Minibinder variants against the Rossmann domain of ketol-acid reductoisomerase

The target was the N-terminal Rossmann domain of NADP(+)-dependent ketol-acid reductoisomerase from Chlorobium limicola, an enzyme of branched-chain amino acid synthesis. The site spanned a glycine-rich loop, neighbouring loops and helices, and a largely hydrophobic patch near the chain termini.

Target sequence: MNAYYEQDADLGYLQGKNIAILGYGSQGHAHALNLKESGLNVCVGLRPDSSSCDRAREAGLQVNTVAEAVKWADIVMVLLPDQYQKAIYETEIAPNLQPGNTLAFAHGFNIHYNQIVPDKSVNVIMIAPKSPGHLVRRTYTQGNGVPCLIAVHQDATGEARQQALAWAKGLGGTKAGVIET

The binder had 78 residues, with two helices joined by a long acidic loop.

Starting sequence: DDFSGYTKEQLLEMFMEEDEELRRAYYEAQGIPDYGEDYDGDEDGYEDDYDDEYVELFLRLQQRLWNRFLRALRQVDQ

In silico complex, binder last:
Amino acid sequence: MNAYYEQDADLGYLQGKNIAILGYGSQGHAHALNLKESGLNVCVGLRPDSSSCDRAREAGLQVNTVAEAVKWADIVMVLLPDQYQKAIYETEIAPNLQPGNTLAFAHGFNIHYNQIVPDKSVNVIMIAPKSPGHLVRRTYTQGNGVPCLIAVHQDATGEARQQALAWAKGLGGTKAGVIET
Amino acid sequence: DDFSGYTKEQLLEMFMEEDEELRRAYYEAQGIPDYGEDYDGDEDGYEDDYDDEYVELFLRLQQRLWNRFLRALRQVDQ
């Protein structure tokens, strides 16, 4: 397949949407800051006792609990540590998803997806930047990006692929190239 | 190289293995913990002071790996 670049992605599929980034580590801070600086409406969802809450707020991001962020969001990117993802999904994410929402993952798609079985009324996508998160962030601040892989597992609305491409563009990935897997 | 006998899934697996090796080498060169691709917790070191020489080398090698992957994909799409 050919790579997608800037002209192949439309941020309009994310504009006007509420975007929740669940987690604020290496990948989480890059996604949250890059998308916010791309003009998108972003909050960070964290447990209240996370030391990342202060870091996210100091960076100018709105921080909510995981459940509050999911309830507010149209698109939820799950960047929480693997050992917590299934439990948090079942207790904080799934109960707050609505039909037509999008659930997104950044890596480990097969492992996470097999342990998480979303209702077929939601989109399920993957956007995997092929770089450490601090380089996803650094290259973005320099006007560049890193290559990304994307995937669509479920497309409930007909817009899932366009949302995945737009997410990659918001990270800077369409400057380097995006491959759908 | 000749990739005509490979499936897209095989090429993706090869790329993912090489990408993982490159990432591990980068973290080792920087002297920082590699918590793995699936980890995004409070204790990762994304705010650490990174050696720019290793950053530039990683980005250059990643671009070469990416370009090889694109070329391989084009061969199997014939």

All structures and binding changes described here were computed, not measured. Each candidate was built on and compared with the reference, the best design up to that point, and its substitutions were carried forward only where stated.

1. K8P, D38E and G45L were applied to the starting design. Binder Lys8 had grazed target Met1, Asp38 had hydrogen-bonded to target His107, and Gly45 had lacked a lasting partner. Predicted binding went up, and this candidate became the reference. Pro8 rested against Met1, Glu38 left His107 for the target's like-charged Asp82, and Leu45 met target Gly25, His29 and Arg55. The added nonpolar contact plausibly helped, though no substitution was tested alone.

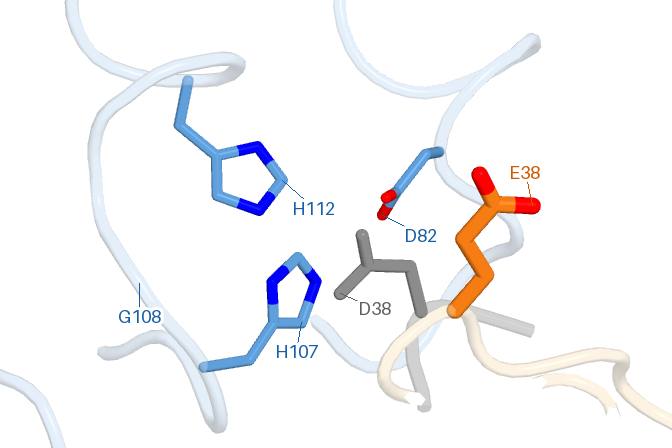
D38E, with the old side chain gray, the new one orange, and target Asp82, His107, Gly108 and His112 blue. Here and below, any dashes link polar atoms that lie close in one sampled model; the discussion ignores those that don't recur across predictions.

2. The binder was changed by L12F, Y39D, G41D and L45D. Leu12 had touched target Met1, Tyr39 had brushed target Pro81, and Gly41 and Leu45 had both engaged target Gly25. No net effect on binding was predicted. Phe12 also reached target Leu149 and Thr181, and Asp41 formed a salt bridge with target Arg47, but Asp45 disengaged. Gains and losses may have cancelled.

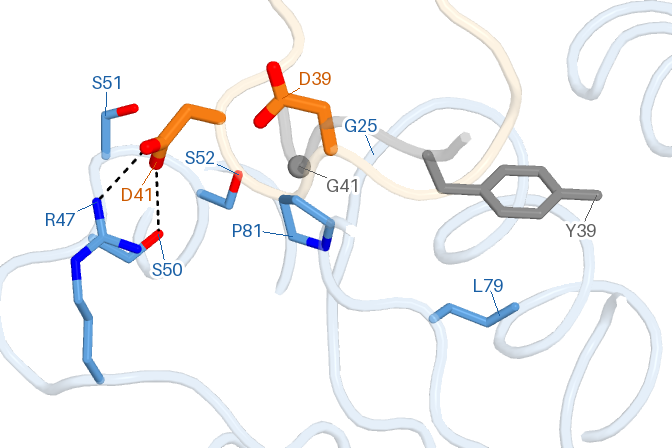
G41D and Y39D, with target Gly25, Arg47, Ser50 and Pro81.

3. Y39H, L45Q and Y50Q replaced residues lying by target Pro81, His29 and His134, respectively. Versus the reference, this candidate was predicted to bind far worse. His39 hydrogen-bonded to target Asp82, His107 and His112, Gln45 kept only glancing contacts, and Gln50 stayed against His134. The contacts did not readily explain so large a drop, since Leu45's packing had also vanished in candidate 2. Making all three side chains more polar may have been costly.

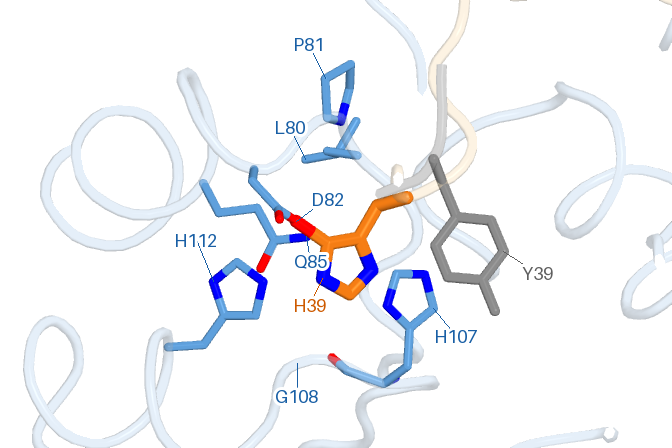
Y39H, with target Pro81, Asp82, His107 and His112.

4. Y39L, D44S and L70F came next. Binder Tyr39 had brushed target Pro81, Asp44 had been free, and Leu70 had lightly touched target Ala3, Tyr5 and Ile179. Computed binding went down against the reference. Phe70 settled against those three residues and target Gly177, but the binder shifted, and its Trp66 lost target Ala176, Gly177 and Ile179. The larger ring may have displaced the tryptophan.

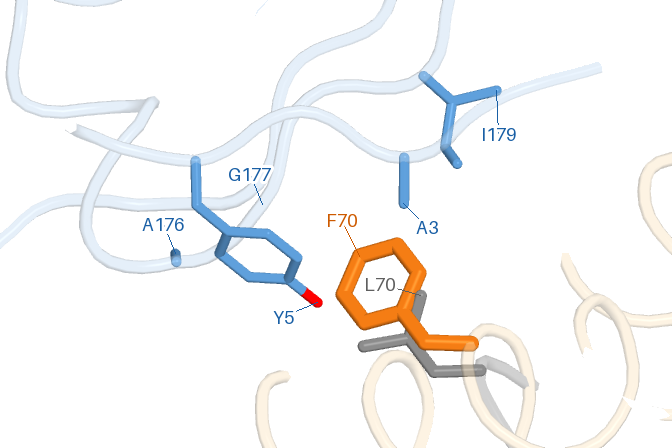
L70F, with target Ala3, Tyr5, Gly177 and Ile179.

5. D19N and D77Q turned two acids into amides. Binder Asp19 had made slight contact with target Lys130, and Asp77 had hydrogen-bonded to the backbone of target Met1. The prediction was enhanced binding, and both substitutions were carried forward. Asn19 hydrogen-bonded to the Lys130 backbone, while Gln77 kept the bond to Met1. Amides can donate hydrogen bonds and are cheaper to desolvate than carboxylates, which may have suited these backbone partners, but the two effects were not separated.

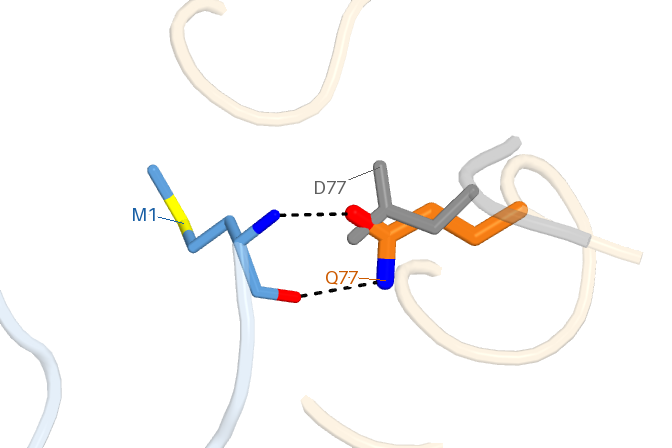
D77Q, with target Met1.

6. F3Y and G41D altered binder Phe3, which had no steady partner, and Gly41, which skimmed target Gly25, Ser26 and Pro81. The candidate was predicted to bind about as well as the reference. Tyr3 stayed free, and Asp41 only grazed Gly25 and Ser26. Its salt bridge from candidate 2 did not recur, suggesting that this contact depended on the surrounding sequence.

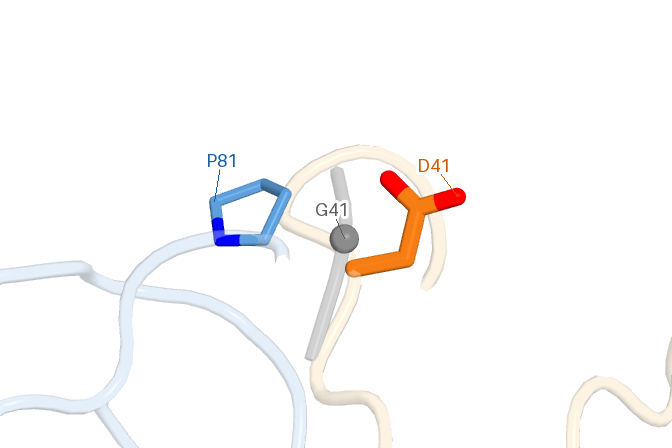
G41D, with target Pro81.

7. E38L, D52R and Q62H were combined. Binder Glu38 had contacted target His107, Asp52 had paired with target Arg138, and Gln62 had hydrogen-bonded to target Lys130 and Ser131. Modelled binding stayed flat. In a shifted pose, Leu38 lay against target Gln27 and Leu79, His62 retained the bond to the Lys130 backbone, and Arg52 faced the like-charged Arg138. That salt bridge therefore seemed dispensable, unless other contacts compensated.

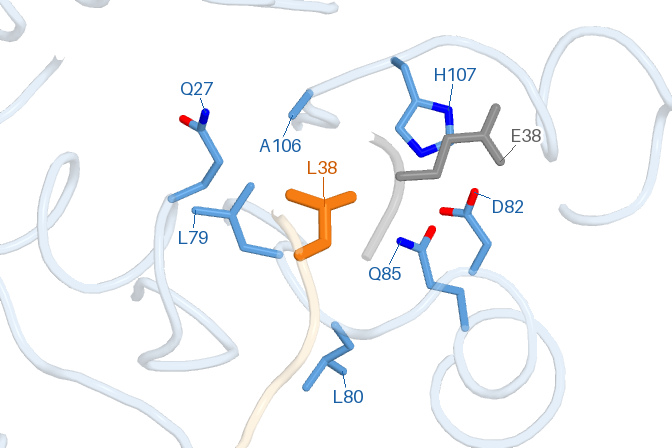
E38L, with the old binder overlaid on the new pose, beside target Gln27, Leu79 and His107.

8. The binder received L45F, E47Q and V55D. Leu45 had covered target Tyr24, Gly25, His29 and Arg55, Glu47 had been free, and Val55 had met target Leu135 and Arg138. No net change in predicted binding followed. Phe45 kept most of leucine's partners, and Asp55 gained a salt bridge to Arg138 and a hydrogen bond to target His134. Binder Tyr26 lost His134, possibly offsetting those gains.

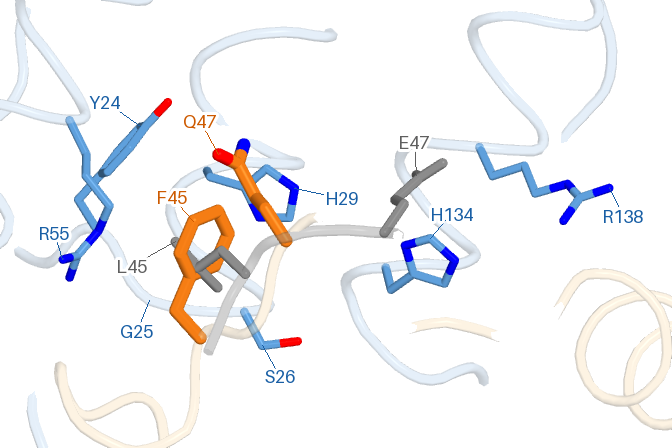
L45F and E47Q, with target Gly25, His29, Arg55 and His134.

9. E38G, D40Y and F58Y were made together. Binder Glu38 had touched target His107, Asp40 had hydrogen-bonded to the backbone of target Ser26, Gln27 and Gly28, and Phe58 had covered target Ser131, Pro132 and Leu135. Versus the reference, the candidate bound about equally well in the model. Tyr40 contacted target Gln27, Leu79, Leu80 and His107, and Tyr58 added a bond to the target's Lys130 backbone. Aromatic packing may have made up for the lost aspartate bonds.

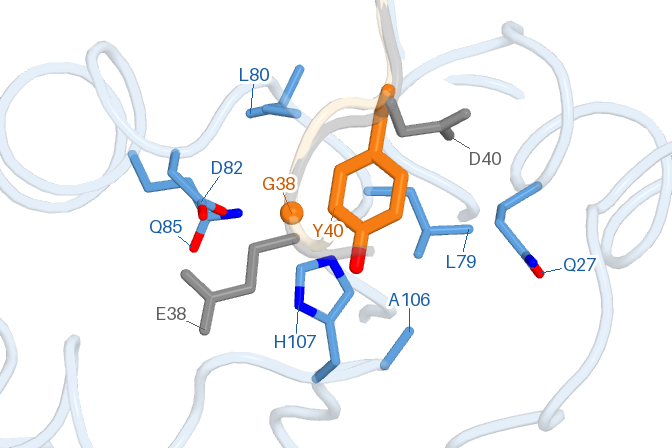
D40Y and E38G, with target Gln27, Leu79, Leu80 and His107.

10. R24K, E38G and G41Y replaced a free arginine, the glutamate against target His107, and the glycine skimming target Gly25, Ser26 and Pro81. Predicted binding was level with the reference. Tyr41 leaned on Pro81 and hydrogen-bonded to target Gln83, whereas Gly38 kept only faint contacts and Lys24 had none. The loop apparently exchanged one foothold for another.

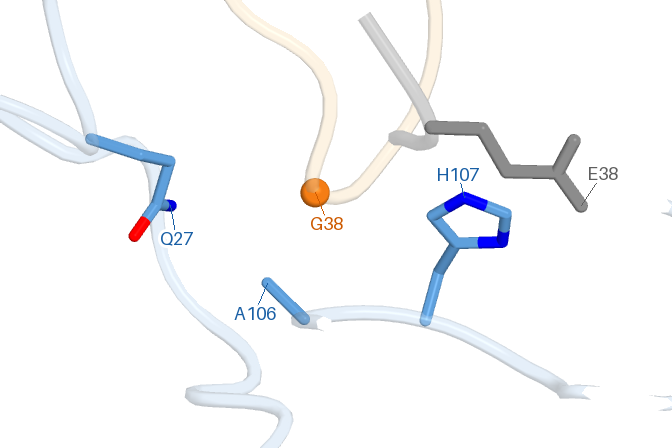
E38G, with the old binder overlaid on the new pose, beside target Gln27, Ala106 and His107.

11. L45F and F58W enlarged two binder side chains, one lying by target His29 and Arg55, the other by target Pro132 and Leu135. The computed effect on binding was negligible. Phe45 and Trp58 had the same partners as their predecessors, suggesting that both sites had room for extra bulk but did not reward it.

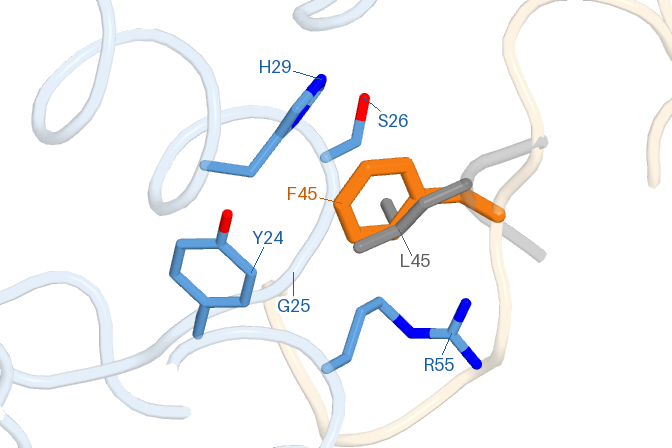
L45F, with target Tyr24, Gly25, His29 and Arg55.

12. E38P, G41T, D42G and R64E followed. Binder Glu38 had contacted target His107, Gly41 had grazed target Gly25, Asp42 had hydrogen-bonded to target Ser52, and Arg64 had been free. The candidate was expected to bind about as well as the reference. The pose moved, Pro38 disengaged, Gly42 touched only lightly, and binder Thr41 and Tyr39 took up His107. Neighbouring loop residues seemed able to stand in for one another.

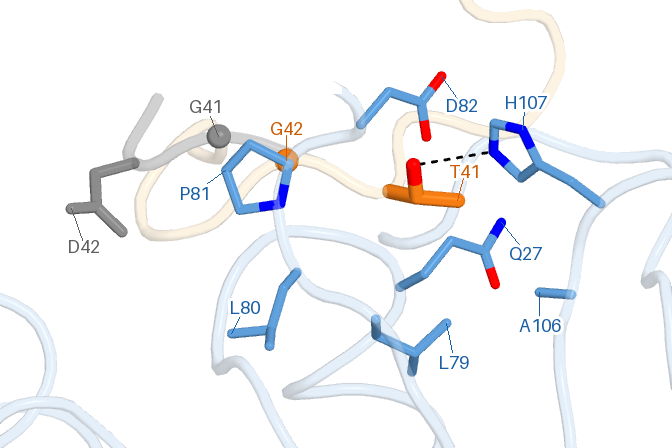
G41T and D42G, with the old binder overlaid on the new pose, beside target Leu79, Pro81 and His107.

13. Y26L, V55L, F69L and Q77Y involved both helices. Binder Tyr26 had lain against target Pro132, His134 and Leu135, hydrogen-bonding to the histidine. Val55 had met target Leu135 and Arg138, Phe69 target Ile179, and Gln77 the target's Met1 backbone. Predicted binding fell far below the reference. Leu55 and Leu69 kept their partners, but Leu26 had none. Tyr77 touched Met1 without a hydrogen bond, and binder Pro8, Glu9 and Leu12 lost Met1. Either the missing tyrosine or the disruption around Met1 could have been responsible.

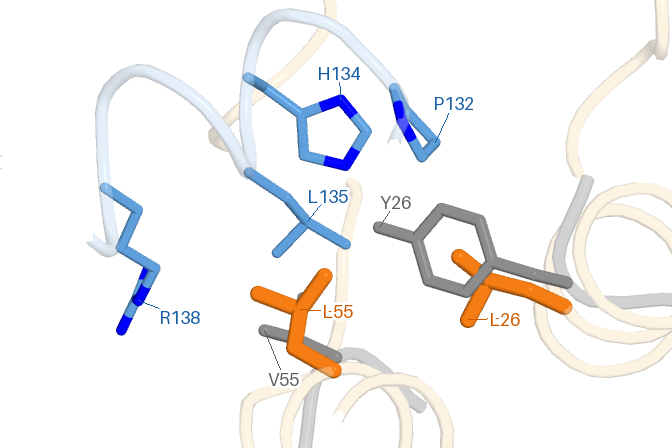
V55L and Y26L, with target Pro132, His134, Leu135 and Arg138.

14. The binder was changed by E38D and D40Y, at residues that had engaged target His107 and the target backbone from Ser26 to Gly28, respectively. No net effect on binding was predicted. Asp38 stayed against His107, while Tyr40 met target Gln27 and Leu79 and hydrogen-bonded to the backbone of target Ala106 and His107. As in candidate 9, tyrosine appeared to offer a comparable attachment.

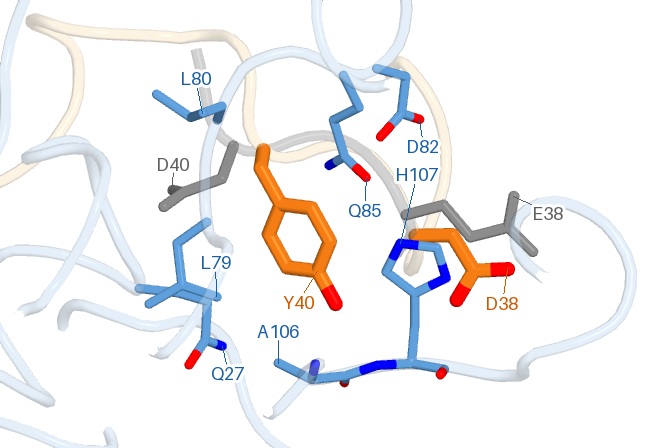
D40Y and E38D, with target Gln27, Leu79, Ala106 and His107.

15. G41D, D44N, D48R and L65A altered largely unengaged positions, of which only Gly41 had brushed the target, at Gly25, Ser26 and Pro81. The candidate was predicted to bind slightly better and became the reference. Asp41 lay against target Tyr24, Leu46 and Ser52, its backbone hydrogen-bonding to target Ser52 and Arg55, and Asn44 also touched Arg55. Arg48 and Ala65 remained free. Binder Glu38 replaced Asp40 in bonding to the backbone of target Ser26 and Gln27. G41D had appeared in two neutral candidates, so the small gain may have reflected a joint rearrangement of the loop.

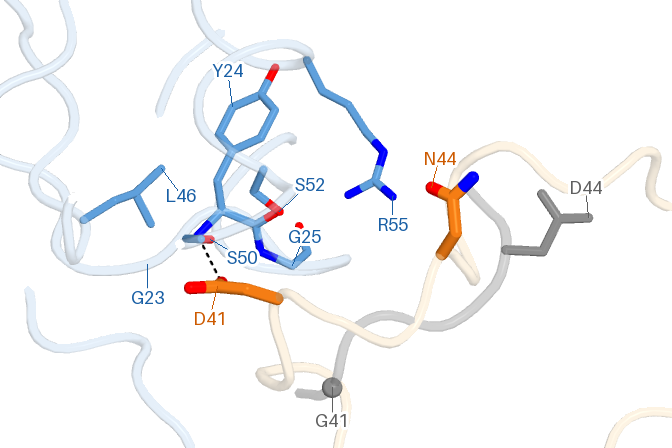
G41D and D44N, with the old binder overlaid on the new pose, beside target Tyr24, Leu46, Ser52 and Arg55.

16. P8W, Q62S and L73M were applied. Binder Pro8 and Leu73 had both touched target Met1, while Gln62 had engaged target Lys130, Ser131 and Pro147. Modelled binding went down against the reference. Trp8 and Met73 both reached target Ile179, Ser62 only grazed Lys130, and the pose shifted, with binder Glu38 losing its backbone bonds to target Ser26 and Gln27. Crowding near Met1 may have contributed, perhaps together with the shorter side chain at binder position 62.

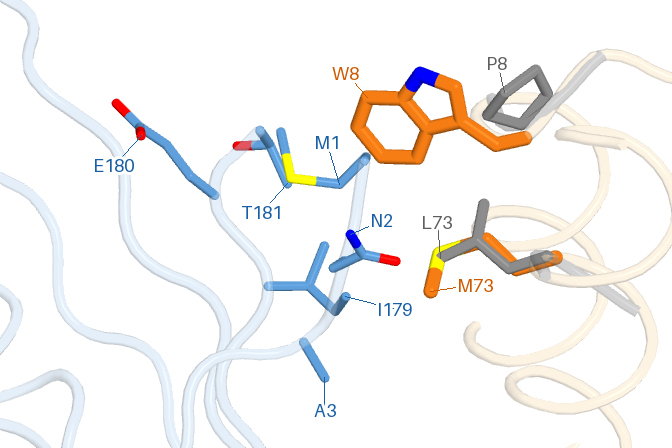
L73M and P8W, with target Met1, Asn2 and Ile179.

17. E37M, E38D, D41Y and N44G all fell in the binder's loop. Glu37 had been free, while Glu38 had engaged target Ser26 and Gln27, Asp41 target Ser52, and Asn44 target Arg55. Predicted binding showed no net change. Met37 found target His107, Asp38 kept similar partners, Tyr41 moved to target Pro81, Asp82 and Gln83, and Gly44 lost contact. Binder Asp40 regained its bonds to Ser26 and Gln27, suggesting another roughly equivalent loop arrangement.

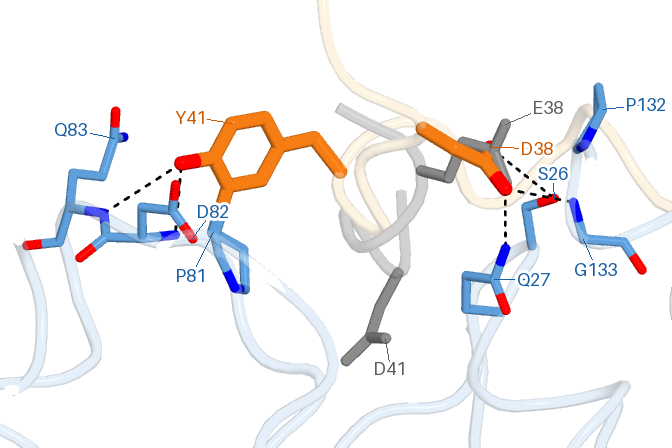
E38D and D41Y, with target Ser26, Gln27, Pro81 and Gln83.

18. L12M, E37M and Y39M introduced methionines. Binder Leu12 had touched target Met1, Glu37 had lacked a partner, and Tyr39 had nestled among target residues including Gln27, Leu79, Pro81 and His107. Versus the reference, the candidate was predicted to bind about equally well. Met12 added target Leu149 and Ile179, Met37 brushed His107, and Met39 disengaged. Either Tyr39 contributed less than its contacts implied, or gains elsewhere masked its loss.

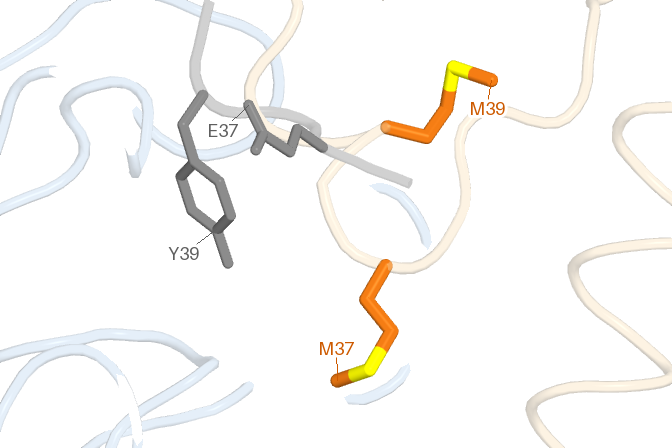
Y39M and E37M, with the old binder overlaid on the new pose and no target residue near enough to draw.

19. Y27M, L59F and Q62T were combined. Binder Tyr27 had rested on target Pro132, Leu59 on target Leu135 and Thr139, and Gln62 had hydrogen-bonded to target Lys130 and Ser131. Computed binding stayed flat. Met27 and Phe59 preserved the packing, while Thr62 made no lasting contact. Losing Gln62 was thus probably insufficient by itself to explain candidate 16.

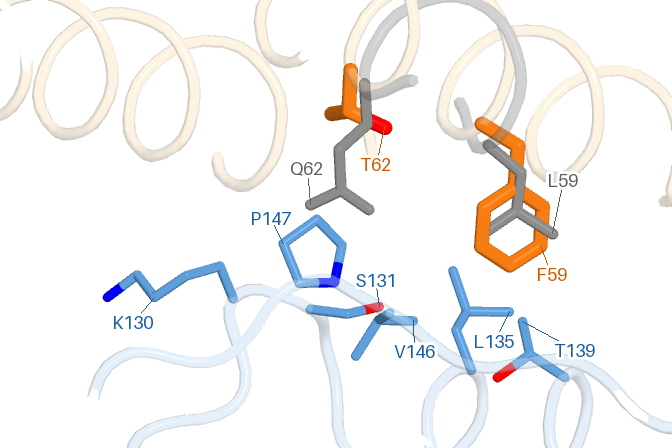
L59F and Q62T, with target Lys130, Ser131, Leu135 and Thr139.

Candidate 15 was the best overall, with a confidently modelled interface and far better predicted binding than the start. It carried K8P, D19N, D38E, G41D, D44N, G45L, D48R, L65A and D77Q.

Final sequence: DDFSGYTPEQLLEMFMEENEELRRAYYEAQGIPDYGEEYDDDENLYERDYDDEYVELFLRLQQRAWNRFLRALRQVQQ

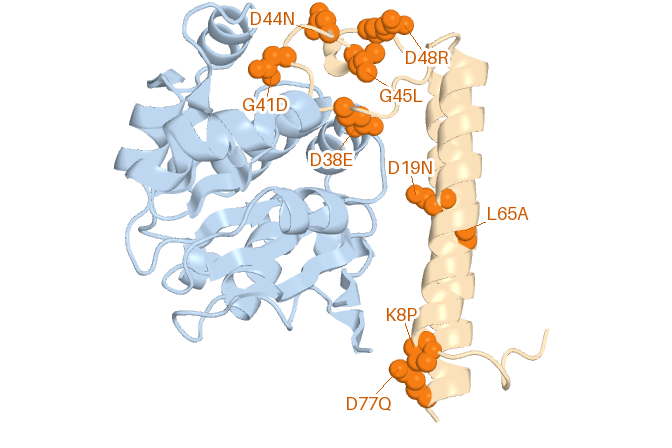
The final complex, with the target pale blue, the binder pale orange, and side chains differing from the start as orange spheres.

The predictions favored helices that covered two largely nonpolar patches. Around target Pro132, His134 and Leu135, this meant keeping binder Tyr26 and probably Tyr50, with an aromatic ring at position 58 and hydrophobic side chains at 27 and 59. Around target Met1, Pro147 and Ile179, it meant binder Trp66 and Phe69 alongside the smaller Pro8, Leu12 and Leu73. Neutral amides at binder positions 19 and 77 were jointly preferred to acids facing the target backbone.

The binder's loop tolerated many sequences. Its best predicted form placed Glu38 by target Ser26 and Gln27, Asp41 by target Ser52, and Asp42 by target Arg47, although new loop contacts seldom brought a net gain. The predictions disfavored combinations that added bulk at binder positions 8, 70 or 77, removed Tyr26, or made positions 39, 45 and 50 more polar together. Each of these cautions rested on substitutions made in groups, so no single one was isolated as the cause.